An arginine in a loop stood out at this site on the ribonuclease P protein component from Spirochaetales, beside a hydrophobic patch edged with lysines. The binder was a 67-residue helical minibinder. Every structure and binding change below came from a computational model, and none was observed in an experiment.

Target: MKKSLTKKEILRKQSDLKRIFASGKSFKCRGAKILFLPNFLIYNRFAVTLVRKYGNSVERNYSKRILREIYRTQKELISAPYDVVIVLYPGDYSFQDRYEQFNKLLRRANLV

Starting design: DKARTLKFIDLIGAILGDTEDFMQVYMYYPDVEDEEKKEEVFNIALNTVENGGSAKEFLAKFDKLIQ

In silico complex, binder last:
Amino acid sequence: MKKSLTKKEILRKQSDLKRIFASGKSFKCRGAKILFLPNFLIYNRFAVTLVRKYGNSVERNYSKRILREIYRTQKELISAPYDVVIVLYPGDYSFQDRYEQFNKLLRRANLV
Amino acid sequence: DKARTLKFIDLIGAILGDTEDFMQVYMYYPDVEDEEKKEEVFNIALNTVENGGSAKEFLAKFDKLIQ
């Protein structure tokens, strides 16, 4: 059950990110961090970012791509309406590792 | 504290805009445990805004500091 990720569902505006970082809650697991904050929309919004000095451009783009794919396949299970930011830390993590990190963070945040 | 974090967000927003660099720099500030580094990062951002410095100049100083 694959769902597209529309442009309105992507967090990128500075003002939106400011609210999340200023007022949101966060949880960590090994390799990743979630920040989340209620929004006043009827859908969730998502961003993935990497810590500074994560790796080269190929590694960075790959990691962001797989996290976006993971989110896209899981987004209907996430409680609405939240803004969600996933922060990735470097490590030798497989696709399955990132999937498990993502789901662990969602459970800790009570978003699923 | 929270007020200082909000000020920092405004400073780096003015320098970096809606770039991926903004998110990376922003994520660093609240997680830093070294208060001296935290103050230094804040001052680099403040001085950049006050002196009309570029995003490139700011990032060069920031990257050197966090190495």
């Amino acid at each position: 059950m694959k769902k597209s990720l529309t442009k309105k569902e992507i967090l990128r505006k500075q003002s939106d990110l400011k609210r999340i970082f200023a007022s949101g809650k966060s949880f960590k697991c090994r390799g990743a961090k979630i920040l989340f904050l209620p929004n006043f929309l009827i859908y969730n919004r998502f961003a993935v970012t990497l810590v500074r000095k994560y790796g080269n451009s190929v590694e960075r783009n790959y990691s962001k791509r797989i996290l976006r794919e993971i989110y896209r396949t899981q987004k209907e299970l996430i409680s609405a309406p939240y803004d969600v930011v996933i922060v990735l830390y470097p490590g030798d993590y497989s696709f399955q590792d990132r999937y498990e990190q993502f789901n662990k963070l969602l459970r800790r945040a009570n978003l699923v | 504290d929270k007020a200082r974090t909000l000020k920092f967000i405004d400073l780096i927003g003015a320098i970096l805009g809606d770039t991926e660099d903004f998110m990376q720099v922003y994520m660093y500030y609240p997680d830093v445990e070294d208060e001296e580094k935290k103050e230094e990062v804040f001052n680099i951002a403040l001085n950049t805004v006050e002196n009309g410095g570029s995003a490139k100049e700011f990032l060069a100083k920031f990257d050197k500091l966090i190495q």

That arginine, target R52, was met by binder D21, Q24, F62, D63 and I66. Binder F22, M23, Y26 and M27, on helix 2, covered the hydrophobic patch, while other acidic residues paired with target lysines. The starting design served as the running best.

Introducing D31->K gave much looser predicted binding. Binder D31, on helix 2, had formed a salt bridge with target K33. The mutant could not be placed reliably, but reversing the charge presumably turned attraction into repulsion.

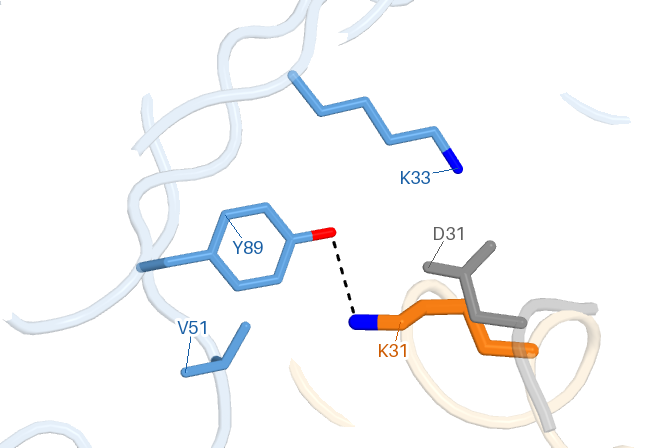
D31->K near target K33, V51 and Y89, with the old side chain in gray, the new one in orange and target residues in blue. The close-ups each come from a single predicted structure, whose polar contacts are dashed; only those that persist from model to model count as bonds in the text.

G13->Y, against the running best, was computed to be worse. The glycine, in binder helix 1, had hydrogen-bonded to target Q14 through its backbone. The new binding mode was uncertain; a large ring may not have fitted where the backbone came so close.

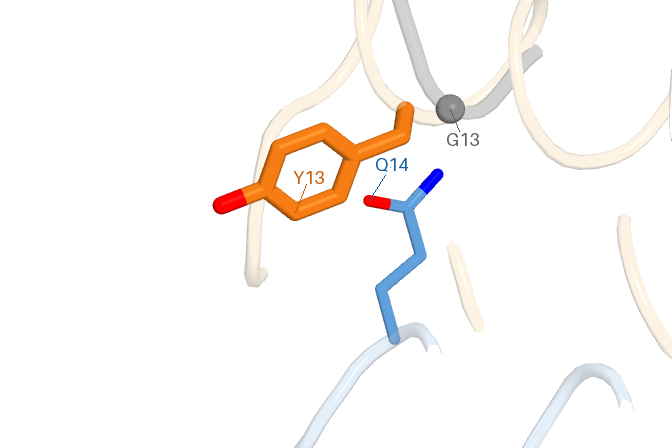
G13->Y beside target Q14.

Relative to the running best, M23->F made a poorer predicted binder. Binder M23 had rested against target L17 and T49, and the mutant had no dependable placement. Phenylalanine is also hydrophobic, so the likely problem was shape: a rigid ring cannot bend into a gap as methionine can.

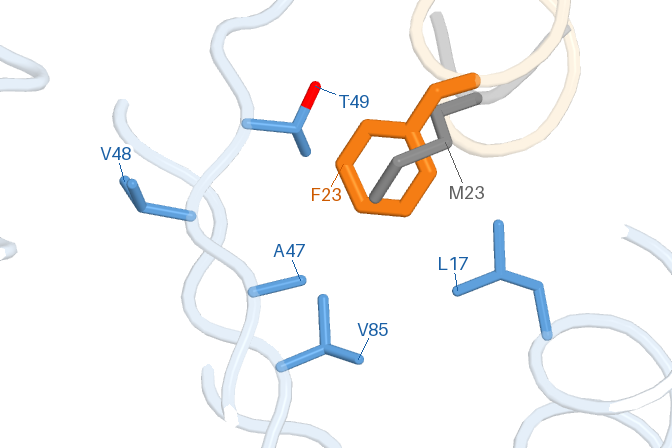
M23->F with target L17, A47, V48, T49 and V85.

D63->T came out as a downgrade to modelled binding. On binder helix 4, D63 had made a salt bridge with target R52 and leaned on K53. The resulting complex was uncertain. Threonine branches close to the backbone, which is unfavorable in helices, and its hydroxyl may have been a poor partner for the arginine.

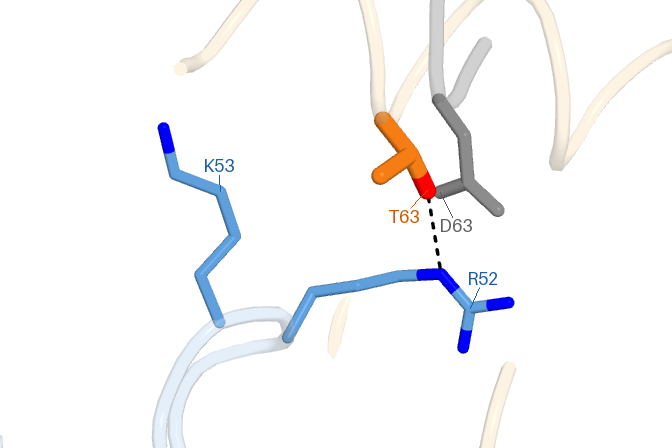
D63->T near target R52 and K53.

With I9->T and G17->Y together, predicted binding loosened. Binder I9 had lain along target K18, and G17, in the loop after helix 1, had made a backbone hydrogen bond to target Q14. Lost hydrophobic contact or a crowded loop could have been responsible, but no reliable complex emerged to distinguish them.

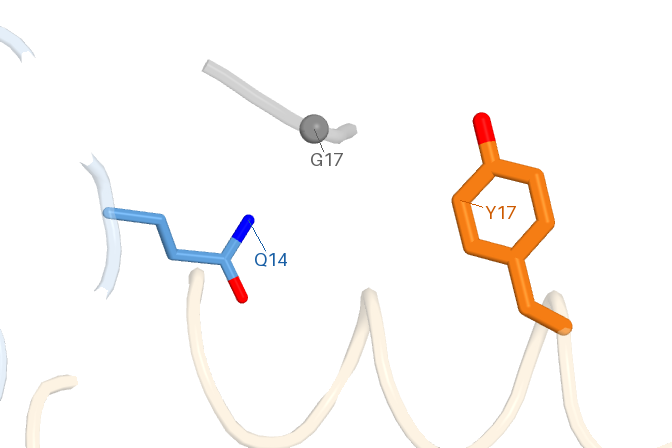
G17->Y near target Q14, with the variant laid onto the earlier design's pose.

G13->N with D63->Q was computed to be far worse than the running best. These mutations altered the binder's close approach to target Q14 and removed a charge facing R52. The model could not settle on a placement, and neither mutation could be blamed alone.

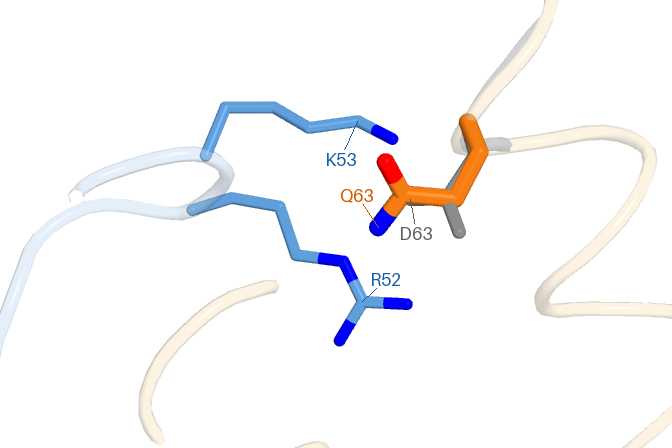
D63->Q near target R52 and K53, with the variant laid onto the earlier design's pose.

D10->P made the design a poorer predicted binder. Binder D10 had paired with target K18, and the mutant's position on the target was unclear. Proline removed both the charge and a backbone NH, so it probably distorted helix 1 as well as forfeiting the salt bridge.

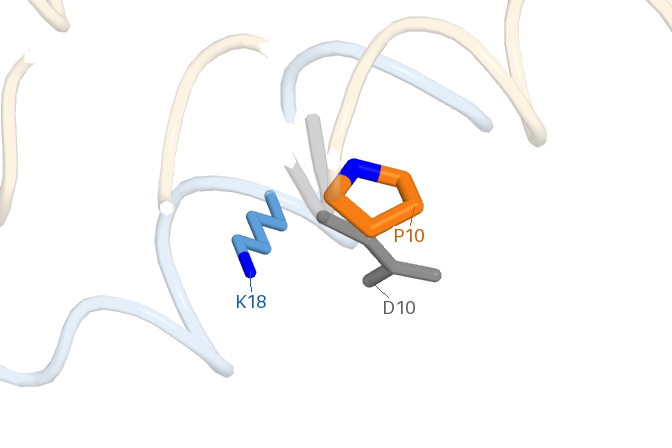
D10->P beside target K18.

D63->N amounted to a neutral mutation for modelled binding and was not carried forward. The salt bridge with target R52 became a hydrogen bond, and the contact with K53 dropped out. Asparagine closely matches aspartate in shape, so, set beside the threonine result, this suggested that geometry mattered more here than charge.

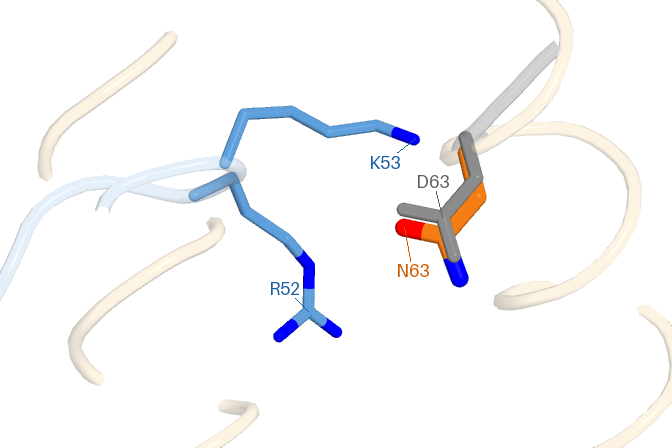
D63->N near target R52 and K53.

Introducing E20->G and D31->N led to looser predicted binding. Binder E20 had paired with target K64, and D31 with K33. Both charges went at once, and glycine may also have weakened the start of helix 2. The complex was too uncertain to apportion the loss.

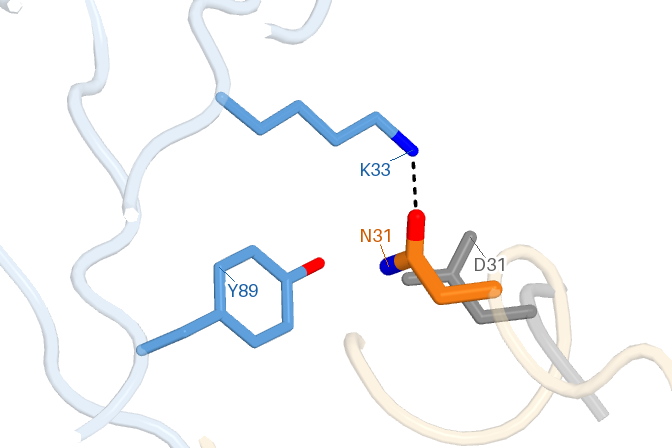
D31->N near target K33 and Y89.

D18->A with F22->Y was computed to be worse than the running best. Binder D18, in the loop, had hydrogen-bonded to the backbone of target Q14, while F22 sat against Q14 and L17. Alanine could not keep that bond, and tyrosine brought a hydroxyl to a partly nonpolar surface. Either might have hurt; the mutant had no trustworthy placement.

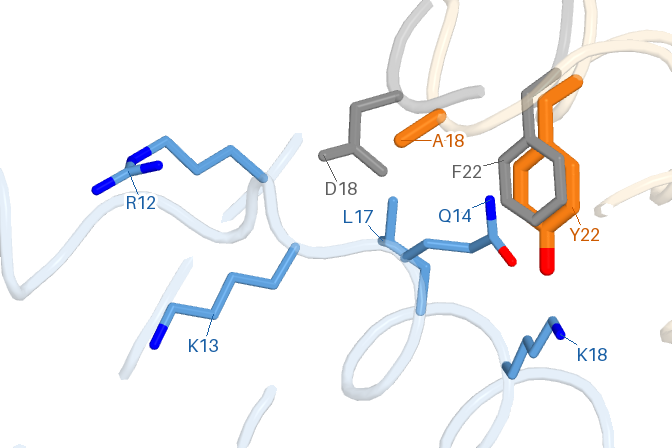
F22->Y and D18->A with target R12, K13, Q14, L17 and K18.

Relative to the running best, G13->S with M27->F made a far better predicted binder. Binder S13 rested against target K18, replacing the glycine's backbone bond to Q14. F27 kept the methionine's contacts with target F21, L35 and V87 and also reached T49 and V85. Elsewhere, binder Q24 gained a hydrogen bond to the backbone of target L50.

The ring plausibly filled the hydrophobic surface of the target's strands more completely, while serine, small and more helix-compatible than glycine, may have steadied helix 1. Their separate contributions were unknown. Both were carried forward in the new running best.

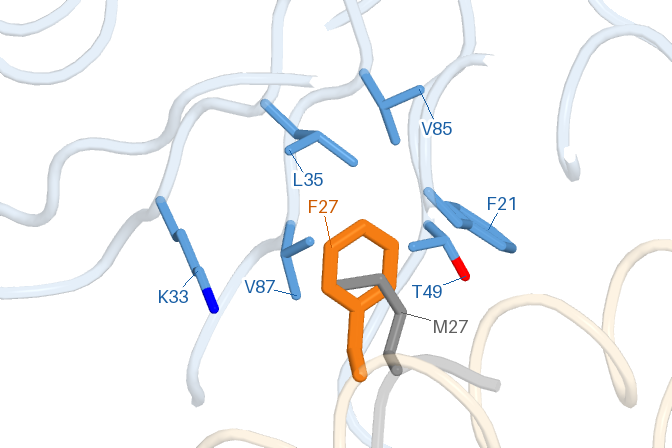
M27->F with target F21, K33, L35, T49, V85 and V87.

T19->D was a large downgrade to modelled binding. In the running best, binder T19, at the start of helix 2, hydrogen-bonded to the backbone of target R12. The mutant could not be positioned with confidence. If the hydroxyl had been donating to a carbonyl, aspartate could not have replaced it, however positive the surroundings.

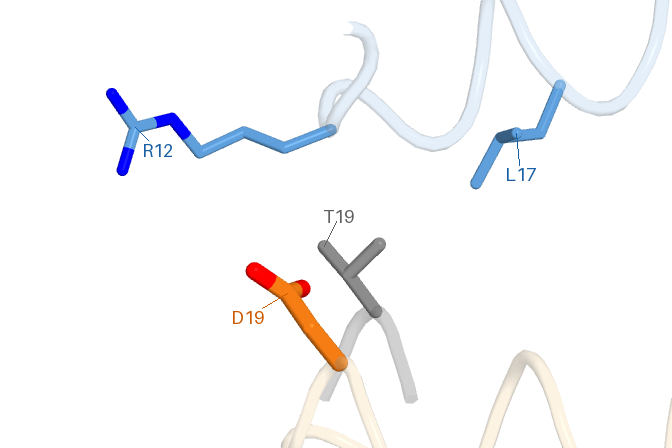
T19->D near target R12 and L17.

With F62->H and D63->E, predicted binding became much looser. Binder F62 had lain against target R52 while D63 paired with its charge. Histidine offered a smaller, more polar ring, and glutamate kept the charge on a longer arm. Either could have upset the fit around the arginine, though the new arrangement was unresolved.

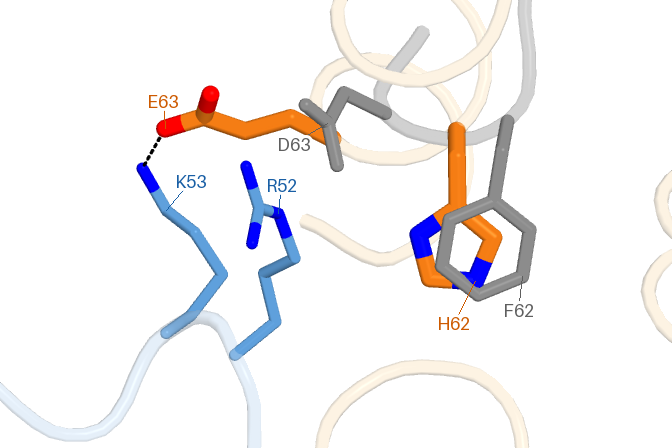
D63->E and F62->H near target R52 and K53.

L16->R with D21->W was computed to be far worse than the running best. Binder L16, in the loop, had made a backbone hydrogen bond to target Q14, and D21 a salt bridge with R52. No reliable placement was found. Together the mutations added bulk and shifted the binder's charge toward positive, probably a poor match for this basic site.

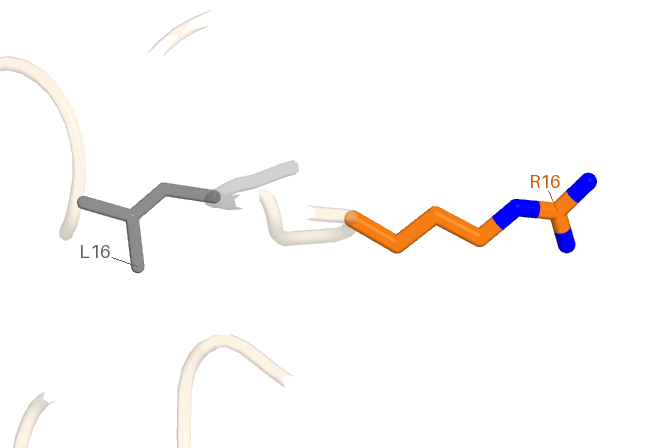
L16->R with the variant laid onto the earlier design's pose, where no target residue is close enough to be drawn.

P30->T made the design a far better predicted binder. The proline, in binder helix 2, had no consistent target contact, and the threonine only grazed target K33, too little to explain the gain. Neighboring binder D31, however, now settled against target Y89. Restoring a backbone NH may have relaxed the helix and positioned that residue better. This design became the running best.

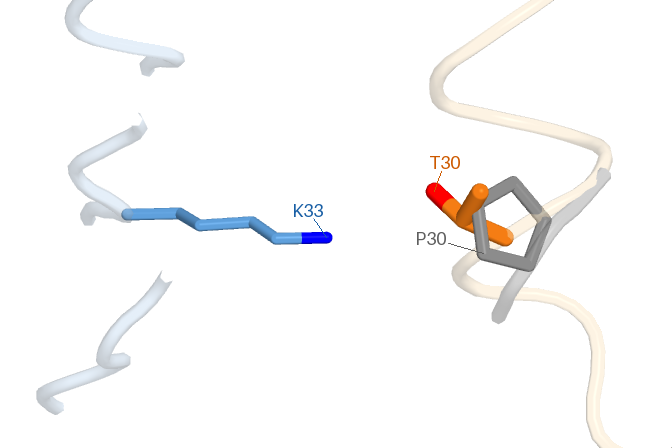
P30->T beside target K33.

M23->N was a large downgrade to modelled binding. Methionine had fitted against target L17, F21 and T49, which the shorter, polar asparagine scarcely reached. Binder D18 picked up contact with target Q14, including a hydrogen bond to its backbone, but binder S13 lost target K18, L16 lost Q14 and T19 lost R12. With the phenylalanine result, this suggested that the position needed length and flexibility as well as hydrophobicity.

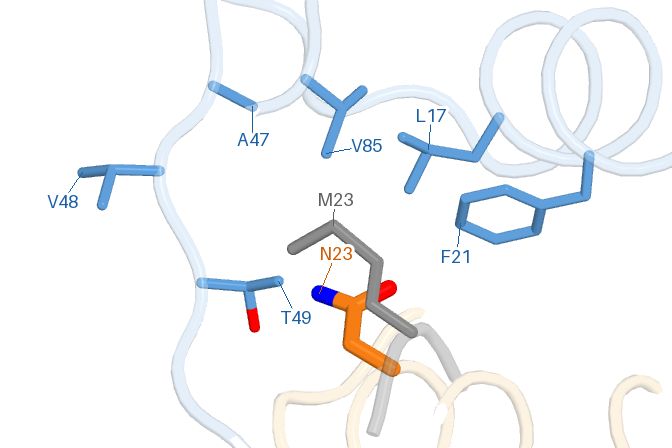
M23->N with target L17, F21, A47, V48, T49 and V85.

Introducing F62->E gave looser predicted binding. The glutamate did form a salt bridge with target R52, replacing the ring's contact, but binder D21 lost its own salt bridge to R52 and Q24 lost its hydrogen bond to it. The ring had probably helped hold the arginine where those partners could reach it.

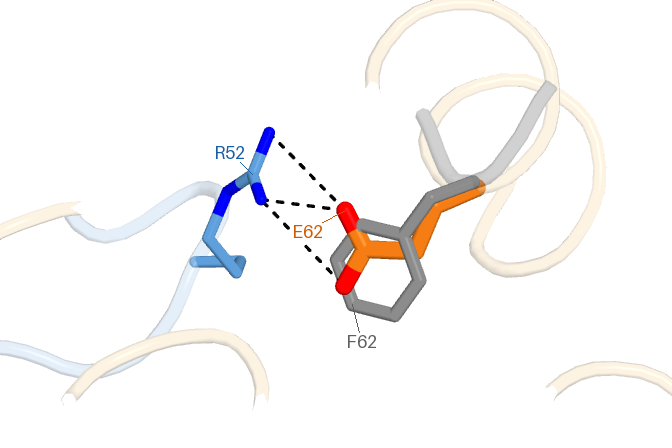
F62->E beside target R52.

The best design overall carried G13->S, M27->F and P30->T. It was predicted to bind far better than the start, with a confidently modelled interface.

Final design: DKARTLKFIDLISAILGDTEDFMQVYFYYTDVEDEEKKEEVFNIALNTVENGGSAKEFLAKFDKLIQ

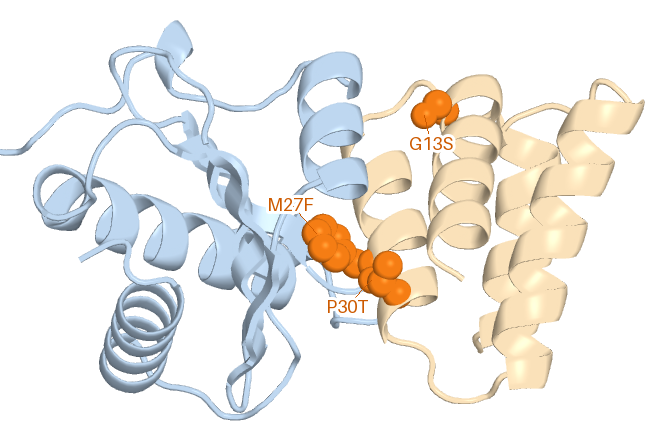
The whole final complex, with the target in pale blue, the binder in pale orange and side chains that differ from the start as orange spheres.

The predictions favored a hydrophobic center on binder helix 2: F22 and Y26 against target F21, flexible M23 against L17, F21 and T49, and F27 reaching across L35, V85 and V87. Around target R52 they favored a mixed setting, with binder F62 and I66 providing nonpolar contact, D21 charge, Q24 hydrogen bonds, and aspartate or asparagine at position 63.

At the rim, the favored design kept binder D10, E20 and D31 facing target K18, K64, and K28 with K33, respectively. It also had a small residue at binder position 13, a hydroxyl at 19 for the target backbone, and threonine rather than proline at 30. The predictions argued against helical prolines at 10 and 30, a positive charge at 31, a bulky ring at 13, and a rigid ring or short polar side chain at 23. Even on this basic target, they did not favor adding acids at the cost of an existing fit, as at binder positions 19 and 62.